A minibinder for a PIN family toxin

Our target is the putative toxin component of a toxin-antitoxin system from Acidobacteriota, a member of the PIN family. The sequence may cover just one domain of the protein.

Target sequence: MNKILRVIFDTNVLVAAARSRRGASYQLISFVPSSKFKLIVSLPLYFEYLDVLMRPDVRPKNLSDIEIVDVVNEIVSSAYYHDIYFLWRPWLKDRKDDMLLELAIASQADYVVTFNLKDFKEIDSFGTEAVVPSDFLKLVRNL

We start from this 76-residue helical minibinder: MEVIDKIAENIAKHFSYYFKDLGDEEQEEEFENLKAALKEALKESVEKGLSPRETYEEVIEVINEAEEEYEKKKKQ

A model of the two together, with the target as the first chain:
């Protein structure tokens, strides 16, 4: 019986998927919901997804605000919301990268998929691996 | 149909766990109350131009308050 991977997508994965249908990020997003991995989100991460994708310089072309919400809601519809921020840490003031690290630790995520590997150098000491989308895509395809 | 309505509904679905021990009709009433409170917080956040972090802080306070009110009623 195969383990379902617990995975966090950095917002830059969604940005990359919005900018190109030809890359690993788009393919990973299109696999959701997946039998191979389960997305983990938090409320701050959900709000960041919405905020960033609605920015004029990022916004997927031809999508309205309501269509962007529909896309993000569909992506997170099968995700596990890790409620540690809700129950134990209502006053988080950390940077965006600290938010992902904290979520990964609290949720015991297997992977953080991100283009910013340098920001997660010590994450493996907590049992989580930071990987770029192309490497994660190869991993998922070999499961 | 508004952007805010869709966001509030998504959040309410994921944070409805504290009243899951109620009957179906009471769960629906609590869900709609939570969604309405979230809509008001989100509307205010948009009007004030709050950052995603500030919006999260308003939203989590609404959820915590709703849970506290539910628990207080349950113990009385």
């Amino acid at each position: 019986m195969n383990k379902i991977l617990r995975v966090i997508f950095d917002t830059n994965v969604l940005v990359a998927a919005a900018r190109s249908r030809r890359g690993a990020s788009y393919q990973l997003i299109s696999f959701v919901p997946s039998s191979k991995f389960k997305l983990i989100v938090s409320l701050p991460l959900y709000f960041e997804y919405l905020d960033v994708l609605m920015r004029p310089d990022v916004r997927p072309k031809n999508l309205s605000d309501i269509e962007i919400v529909d896309v993000v809601n569909e992506i997170v519809s099968s995700a596990y919301y890790h409620d540690i921020y809700f129950l134990w840490r209502p006053w988080l003031k950390d940077r965006k990268d600290d938010m992902l690290l904290e979520l990964a630790i609290a949720s015991q995520a297997d992977y953080v998929v991100t283009f910013n590997l340098k920001d997660f150098k010590e994450i493996d000491s907590f049992g989580t691996e930071a990987v770029v989308p192309s490497d994660f895509l190869k991993l998922v395809r070999n499961l | 149909m508004e952007v805010i309505d869709k966001i509030a509904e998504n959040i309410a679905k994921h944070f409805s766990y504290y009243f899951k021990d109620l009957g179906d009709e009471e769960q629906e009433e609590e869900f709609e109350n939570l969604k309405a409170a979230l809509k008001e917080a989100l509307k205010e956040s948009v009007e004030k131009g709050l950052s995603p972090r500030e919006t999260y802080e308003e939203v989590i306070e609404v959820i915590n308050e709703a849970e506290e009110e539910y628990e207080k009623k349950k113990k009385q």

The site is largely helical. The target offers a hydrophobic patch of Leu43, Pro44, Tyr46, Phe47 and Leu50, flanked by a helix carrying Ile66, Val69, Asp70 and Asn73 and by a loop running from Tyr81 to Phe86. The binder lays its first and third helices across this surface. Every structure and binding effect we discuss comes from computation, and none has been measured. Each round mutates the best binder so far, the current lead, and is judged against it.

Round 1. We change proline 52 to valine, and predicted binding stays about the same. This position, in the binder's third helix, rests against the target's Phe47 and Asp51 with either residue, which suggests that one compact nonpolar side chain can stand in for the other. We keep the starting design.

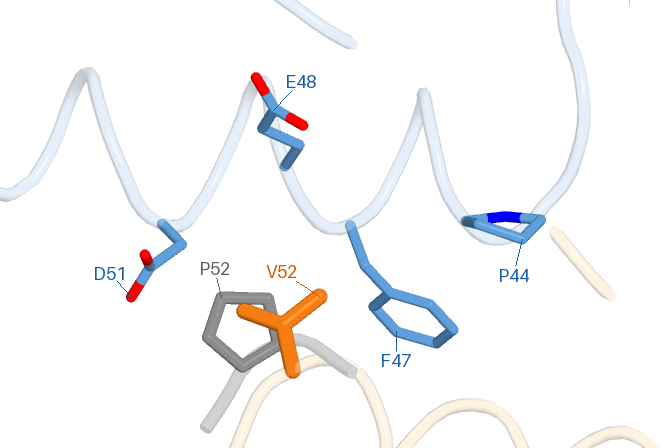
Proline 52 to valine beside the target's Pro44, Phe47, Glu48 and Asp51, with the old side chain gray, the new one orange and target residues blue. In every panel, a dashed line is a polar contact in that particular model; the text follows the consensus of the predictions, so the two can differ.

Round 2. Asparagine 10 to phenylalanine, in the first helix, is predicted to strengthen binding. The asparagine hydrogen bonds to the target's Tyr46 and Tyr81. The phenylalanine gives up those bonds, keeps the packing against Tyr46 and Asn73, and extends to Val76 and Ser77. Covering more surface with a ring is apparently worth more here than the polar contacts. This becomes the current lead.

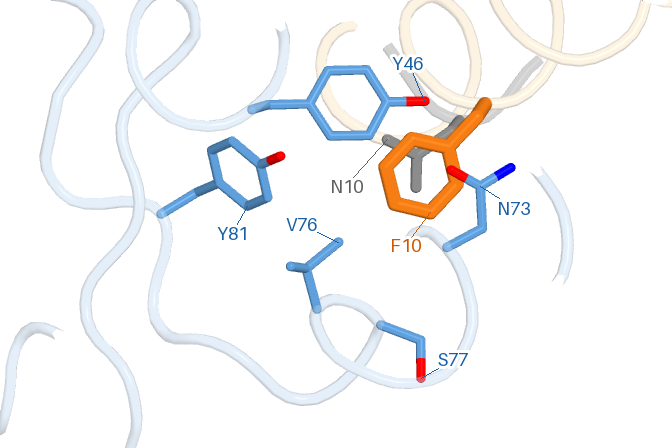
Asparagine 10 to phenylalanine among the target's Tyr46, Asn73, Val76, Ser77 and Tyr81.

Round 3. Next come tyrosine 17 to leucine and threonine 55 to methionine, with no appreciable change in predicted binding. Loop position 17 has no stable partner before or after. In the third helix, the threonine sits against the target's Phe47, which the methionine only grazes. The binder also shifts, bringing its Phe15 against the target's Ser42 and Tyr81, so losses and gains may cancel. Neither mutation is kept.

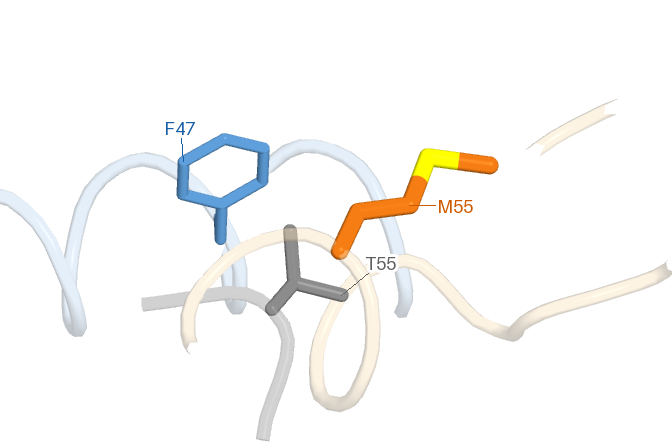
Threonine 55 to methionine next to the target's Phe47.

Round 4. Together, phenylalanine 10 to tyrosine, proline 52 to valine, arginine 53 to histidine and threonine 55 to lysine are predicted to weaken binding. The contacts hardly explain why. The binder's Tyr10 adds hydrogen bonds to the target's Tyr81 and Val76 backbone, and Lys55 forms a salt bridge with the target's Asp51. Val52 trades Asp51 for Pro44, while position 53 loses only a glancing contact. New polar bonds must repay the cost of shedding water, and perhaps these do not. We set all four aside.

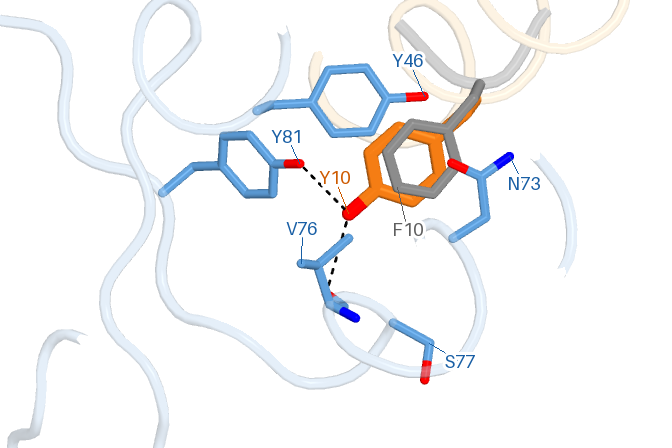
Phenylalanine 10 to tyrosine with the target's Tyr46, Asn73, Val76, Ser77 and Tyr81.

Round 5. Phenylalanine 10 to valine, on its own, is predicted to weaken binding sharply, and no reliable bound arrangement emerges. Valine is hydrophobic, but probably too short to span the target's Tyr46, Asn73, Val76 and Ser77 as the ring does. It also lacks the original asparagine's ability to hydrogen bond. Phe10 stays.

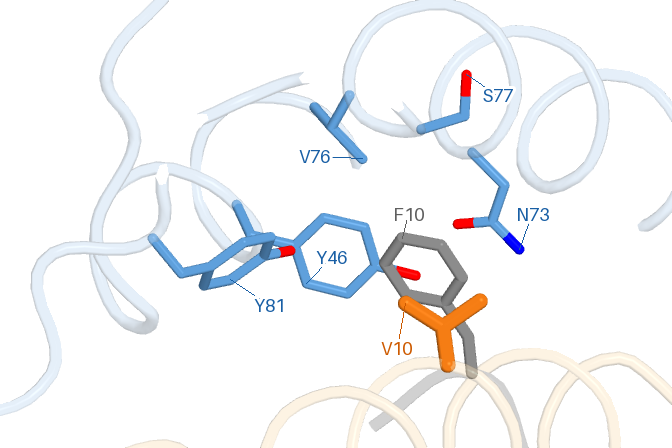
Phenylalanine 10 to valine near the target's Tyr46, Asn73, Val76, Ser77 and Tyr81.

Round 6. We try isoleucine 7 to tryptophan, isoleucine 11 to tyrosine, threonine 55 to tryptophan and isoleucine 63 to valine. Binding is predicted to weaken greatly, and the binder cannot be placed with confidence. In the current lead, Ile7 meets the target's Leu50 and Val69, Ile11 meets Leu43, Tyr46 and Phe47, and Thr55 also meets Phe47; Ile63 is peripheral. Three large rings may overcrowd this patch, though we cannot blame any one. The set is dropped.

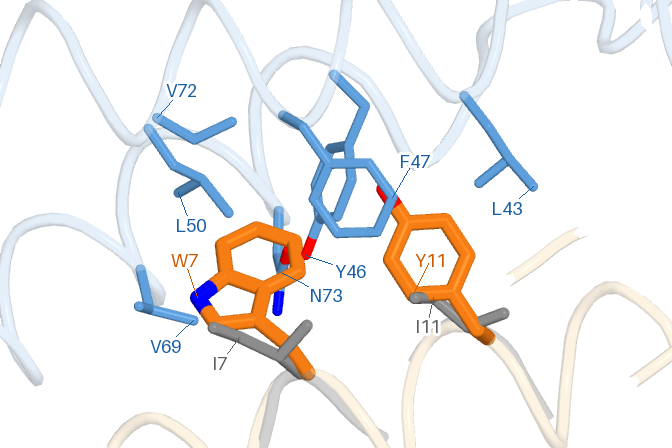
Isoleucine 7 to tryptophan and isoleucine 11 to tyrosine, overlaid on the earlier pose, with the target's Leu43, Tyr46, Phe47, Leu50 and Val69.

Round 7. With valine 3 to serine and proline 52 to lysine, binding is again predicted to weaken a great deal. Ser3, early in the first helix, keeps the target's Ile66 but loses Asp65. Lys52 forms salt bridges with the target's Glu48 and Asp51, but leaves Phe47 and approaches the like charge of Arg55. The binder's Thr55 also comes off Phe47, and its Phe15 and Tyr56 come off Leu43. The salt bridges seem a poor exchange for that packing, and we keep neither mutation.

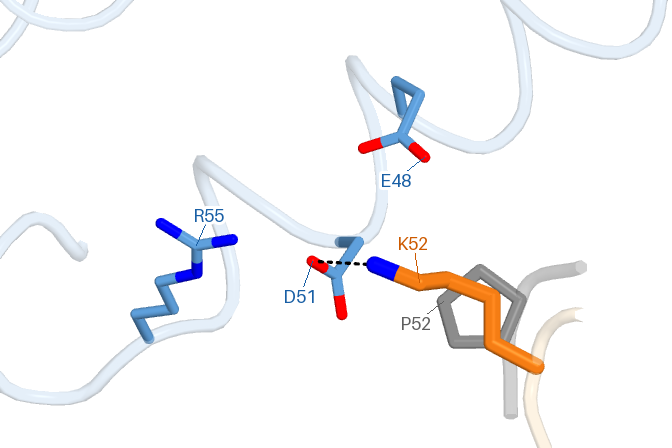
Proline 52 to lysine, with the old binder overlaid on the new pose, near the target's Glu48, Asp51 and Arg55.

Round 8. The combination of valine 3 to alanine, lysine 20 to arginine, proline 52 to valine and arginine 53 to tyrosine is predicted to strengthen binding. Ala3 and Val52 preserve their predecessors' contacts. In the loop, where the lysine has no regular partner, Arg20 forms a salt bridge with the target's Asp83 and a hydrogen bond to its Tyr81 backbone. Tyr53 lies against the target's Arg95, and the binder's Phe15 gains Val41, Ser42 and Tyr46. Arg20 and Tyr53 are plausible contributors, but neither is tested alone. All four enter the current lead.

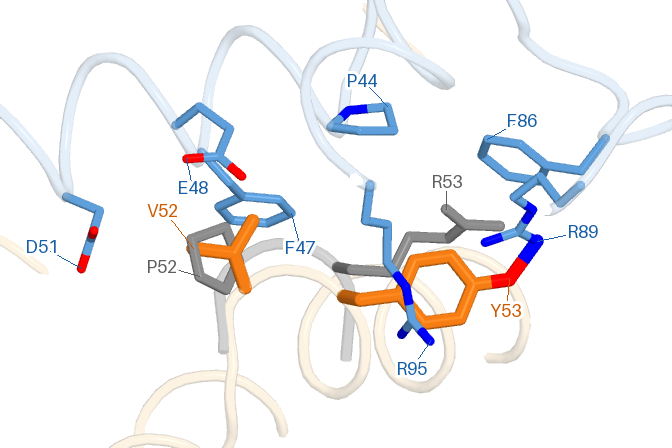
Arginine 53 to tyrosine and proline 52 to valine with the target's Pro44, Phe47, Glu48, Asp51 and Arg95.

Round 9. A single mutation, threonine 55 to histidine, is predicted to weaken binding. Both side chains touch the target's Phe47, so the contacts offer no explanation. A polar ring may simply fit this spot less well than threonine, which we retain.

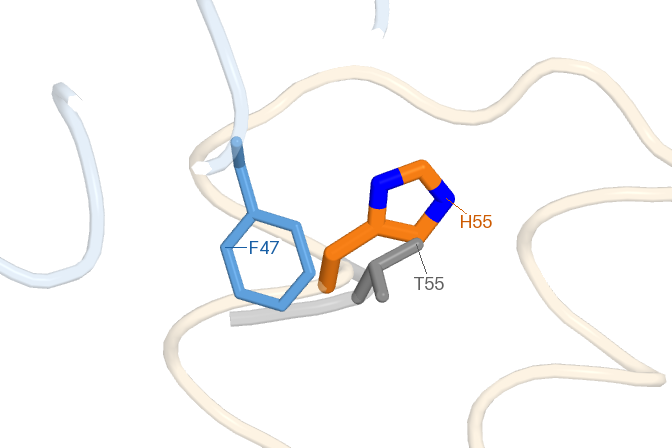
Threonine 55 to histidine beside the target's Phe47.

Round 10. Now we make lysine 6 to glutamate, phenylalanine 10 to arginine, phenylalanine 15 to methionine and tyrosine 56 to glutamate. The set is predicted to weaken binding severely, leaving no dependable model of the complex. Lys6 pairs with the target's Asp70, which a glutamate would be expected to repel. The other mutations strip rings from the target's Leu43, Tyr46, Phe47 and Tyr81, and two put charges in their place. Any of these could matter, and none is kept.

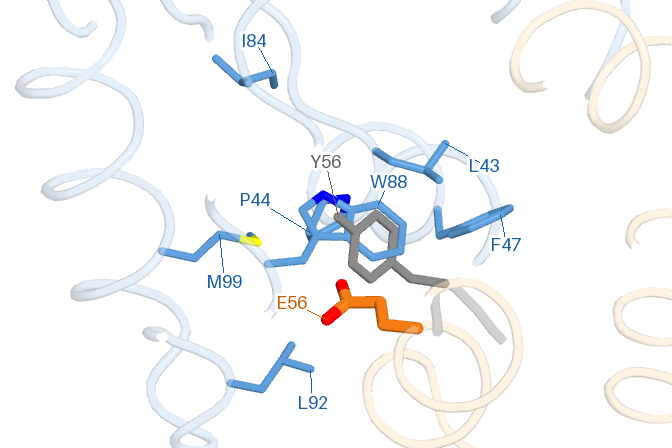
Tyrosine 56 to glutamate near the target's Leu43, Pro44, Phe47 and Ile84.

Round 11. Serine 45 to alanine, paired with tyrosine 56 to threonine, is predicted to strengthen binding. Position 45 makes no lasting contact either way, though alanine may stabilize the second helix. Thr56 keeps the target's Leu43 and Pro44 while giving up Phe47 and the tyrosine's hydrogen bond to the Ile84 backbone. Meanwhile the binder's Ile60 gains the target's Tyr85. The third helix may seat better, but we cannot divide the credit. Both mutations join the current lead.

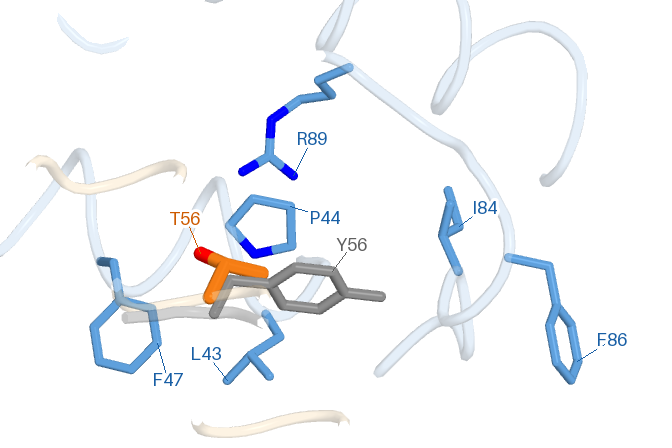
Tyrosine 56 to threonine with the target's Leu43, Pro44, Phe47 and Ile84.

Round 12. Glutamate 71 to leucine leaves predicted binding essentially unchanged. Neither residue engages the target from this late position in the third helix, and the few contacts gained and lost elsewhere seem to amount to little. We keep the glutamate.

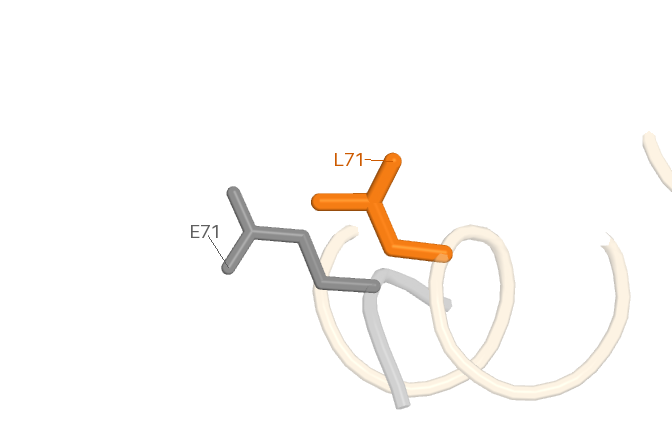
Glutamate 71 to leucine, with no target residue near enough to draw.

Round 13. We combine phenylalanine 15 to isoleucine, leucine 42 to phenylalanine, tyrosine 53 to phenylalanine and threonine 56 to valine, and binding is predicted to weaken. Ile15 holds none of the old contacts with the target's Ser42, Leu43, Tyr46, Tyr81 and Tyr85. Phe42 stays on the target's Phe47, but the pose shifts: Phe53 leaves Arg95 for the surface around Phe47, and Val56 swaps Leu43 for Phe47. The binder's Arg20 also loses its salt bridge. The loop's release is a likely cost, though not an isolated one. The current lead stands.

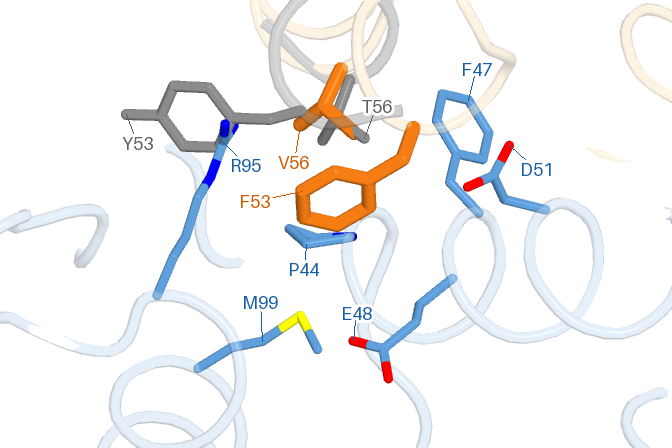
Tyrosine 53 to phenylalanine and threonine 56 to valine, with the old binder overlaid on the new pose, near the target's Pro44, Phe47, Glu48, Asp51 and Arg95.

Round 14. Threonine 56 to isoleucine, alone, is predicted to weaken binding dramatically. Like the valine, it touches the target's Pro44 and Phe47 and loses Leu43. The binder's Phe15 lets go of the target's Ser42 and Leu43, and Arg20 parts from Asp83. Bulk alone is an unlikely explanation, since the larger tyrosine is tolerated in earlier designs. Threonine and tyrosine share a hydroxyl and contact with Leu43, and either feature may matter. Thr56 stays.

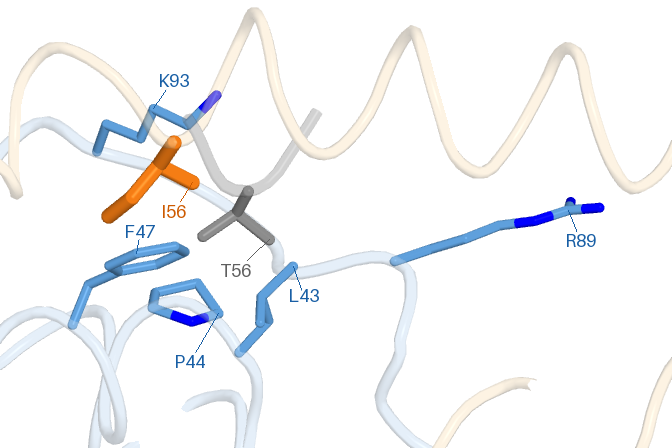
Threonine 56 to isoleucine beside the target's Leu43, Pro44 and Phe47.

Round 15. Here the mutations are isoleucine 7 to lysine, isoleucine 11 to tryptophan, histidine 14 to tyrosine and glutamate 57 to isoleucine. They are predicted to weaken binding drastically, with no convincing docked structure. Lys7 would bring a charge to the target's Leu50 and Val69, and Trp11 could crowd Leu43, Tyr46 and Phe47. His14 normally rests on the target's Tyr81, while Glu57 has no steady partner. As in round 6, suspicion falls on replacing the two isoleucines, without proof. We discard the set.

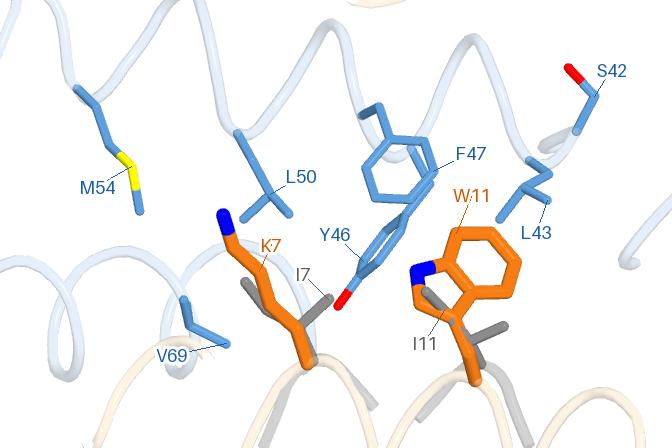
Isoleucine 11 to tryptophan and isoleucine 7 to lysine, overlaid on the earlier pose, with the target's Leu43, Tyr46, Phe47, Leu50 and Val69.

Round 16. Alanine 3 to methionine, isoleucine 11 to valine, leucine 42 to proline and glutamate 57 to isoleucine are jointly predicted to weaken binding by a wide margin. Met3 leaves the target's Ile66 and reaches Met54 and Val69. Val11 keeps its partners, and Ile57 just brushes the target's Arg89. Pro42 loses the target's Phe47 and, lacking a backbone amide hydrogen, may distort the second helix. The Arg20 salt bridge disappears too. Nothing is carried forward.

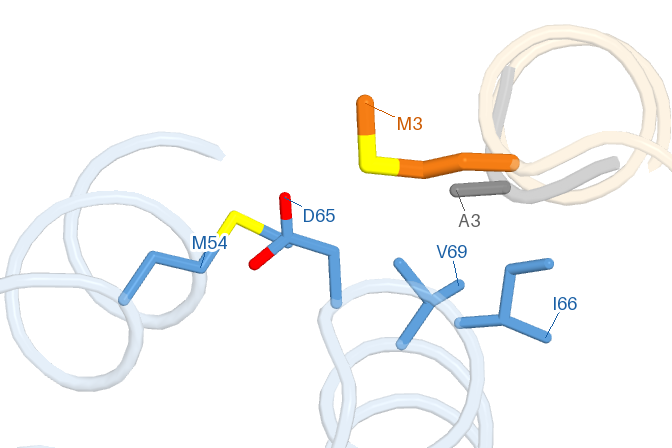
Alanine 3 to methionine with the target's Met54, Asp65, Ile66 and Val69.

Round 17. For glutamate 29 to lysine with tyrosine 53 to arginine, binding is predicted to weaken. Position 29, in the second helix, stays clear of the target. Arg53 only skims the target's Arg95, where the tyrosine lies against it, perhaps because like charges repel. The binder's Phe15 loses the target's Ser42 and Tyr81, and Arg20 again loses Asp83. We keep neither mutation.

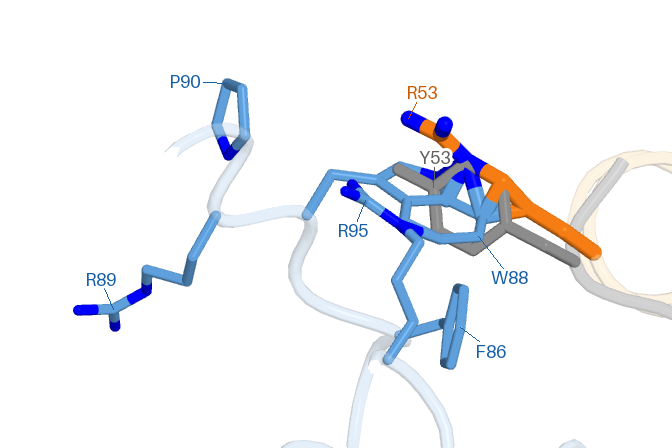
Tyrosine 53 to arginine near the target's Phe86, Trp88, Arg89 and Arg95.

The best design overall is the one from round 11, carrying Ala3, Phe10, Arg20, Ala45, Val52, Tyr53 and Thr56. It is predicted to bind far more strongly than the start, through a confidently modelled interface.

Final sequence: MEAIDKIAEFIAKHFSYYFRDLGDEEQEEEFENLKAALKEALKEAVEKGLSVYETTEEVIEVINEAEEEYEKKKKQ

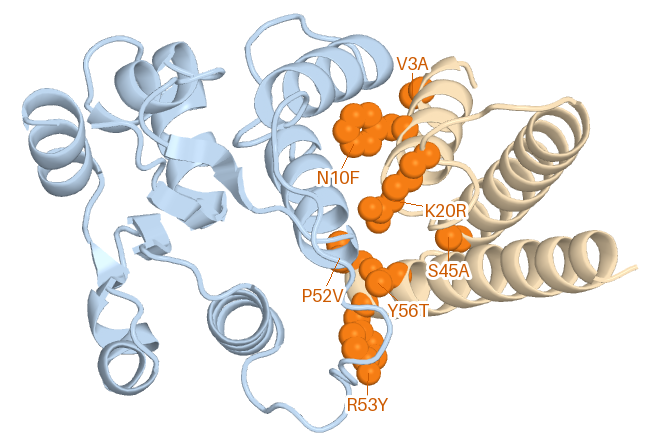
The final complex, with the target pale blue, the binder pale orange and side chains that differ from the start as orange spheres.

So what does this target want? The predictions favor close nonpolar packing on its Leu43, Tyr46, Phe47, Leu50 and Val69, supplied by the binder's Ile7, Ile11, Phe15, Leu42, Val52 and Val59. The clearest evidence comes from single mutations: phenylalanine at binder position 10, spanning the target's Tyr46 to Val76, and threonine over histidine at 55 and over isoleucine at 56. Around this core, the favored design pairs Lys6 with the target's Asp70 and Arg20 with its Asp83, and lays Tyr53 against its Arg95, although these contacts are never tested singly.

The predictions disfavor valine at position 10 and, on the weaker evidence of combined mutations, large rings or charges in place of Ile7 and Ile11, loss of the ring at 15, proline at 42, and positive charges at 52 and 53. Above all, they favor designs that keep the central packing and the loop contacts together, over those that buy a new salt bridge at their expense.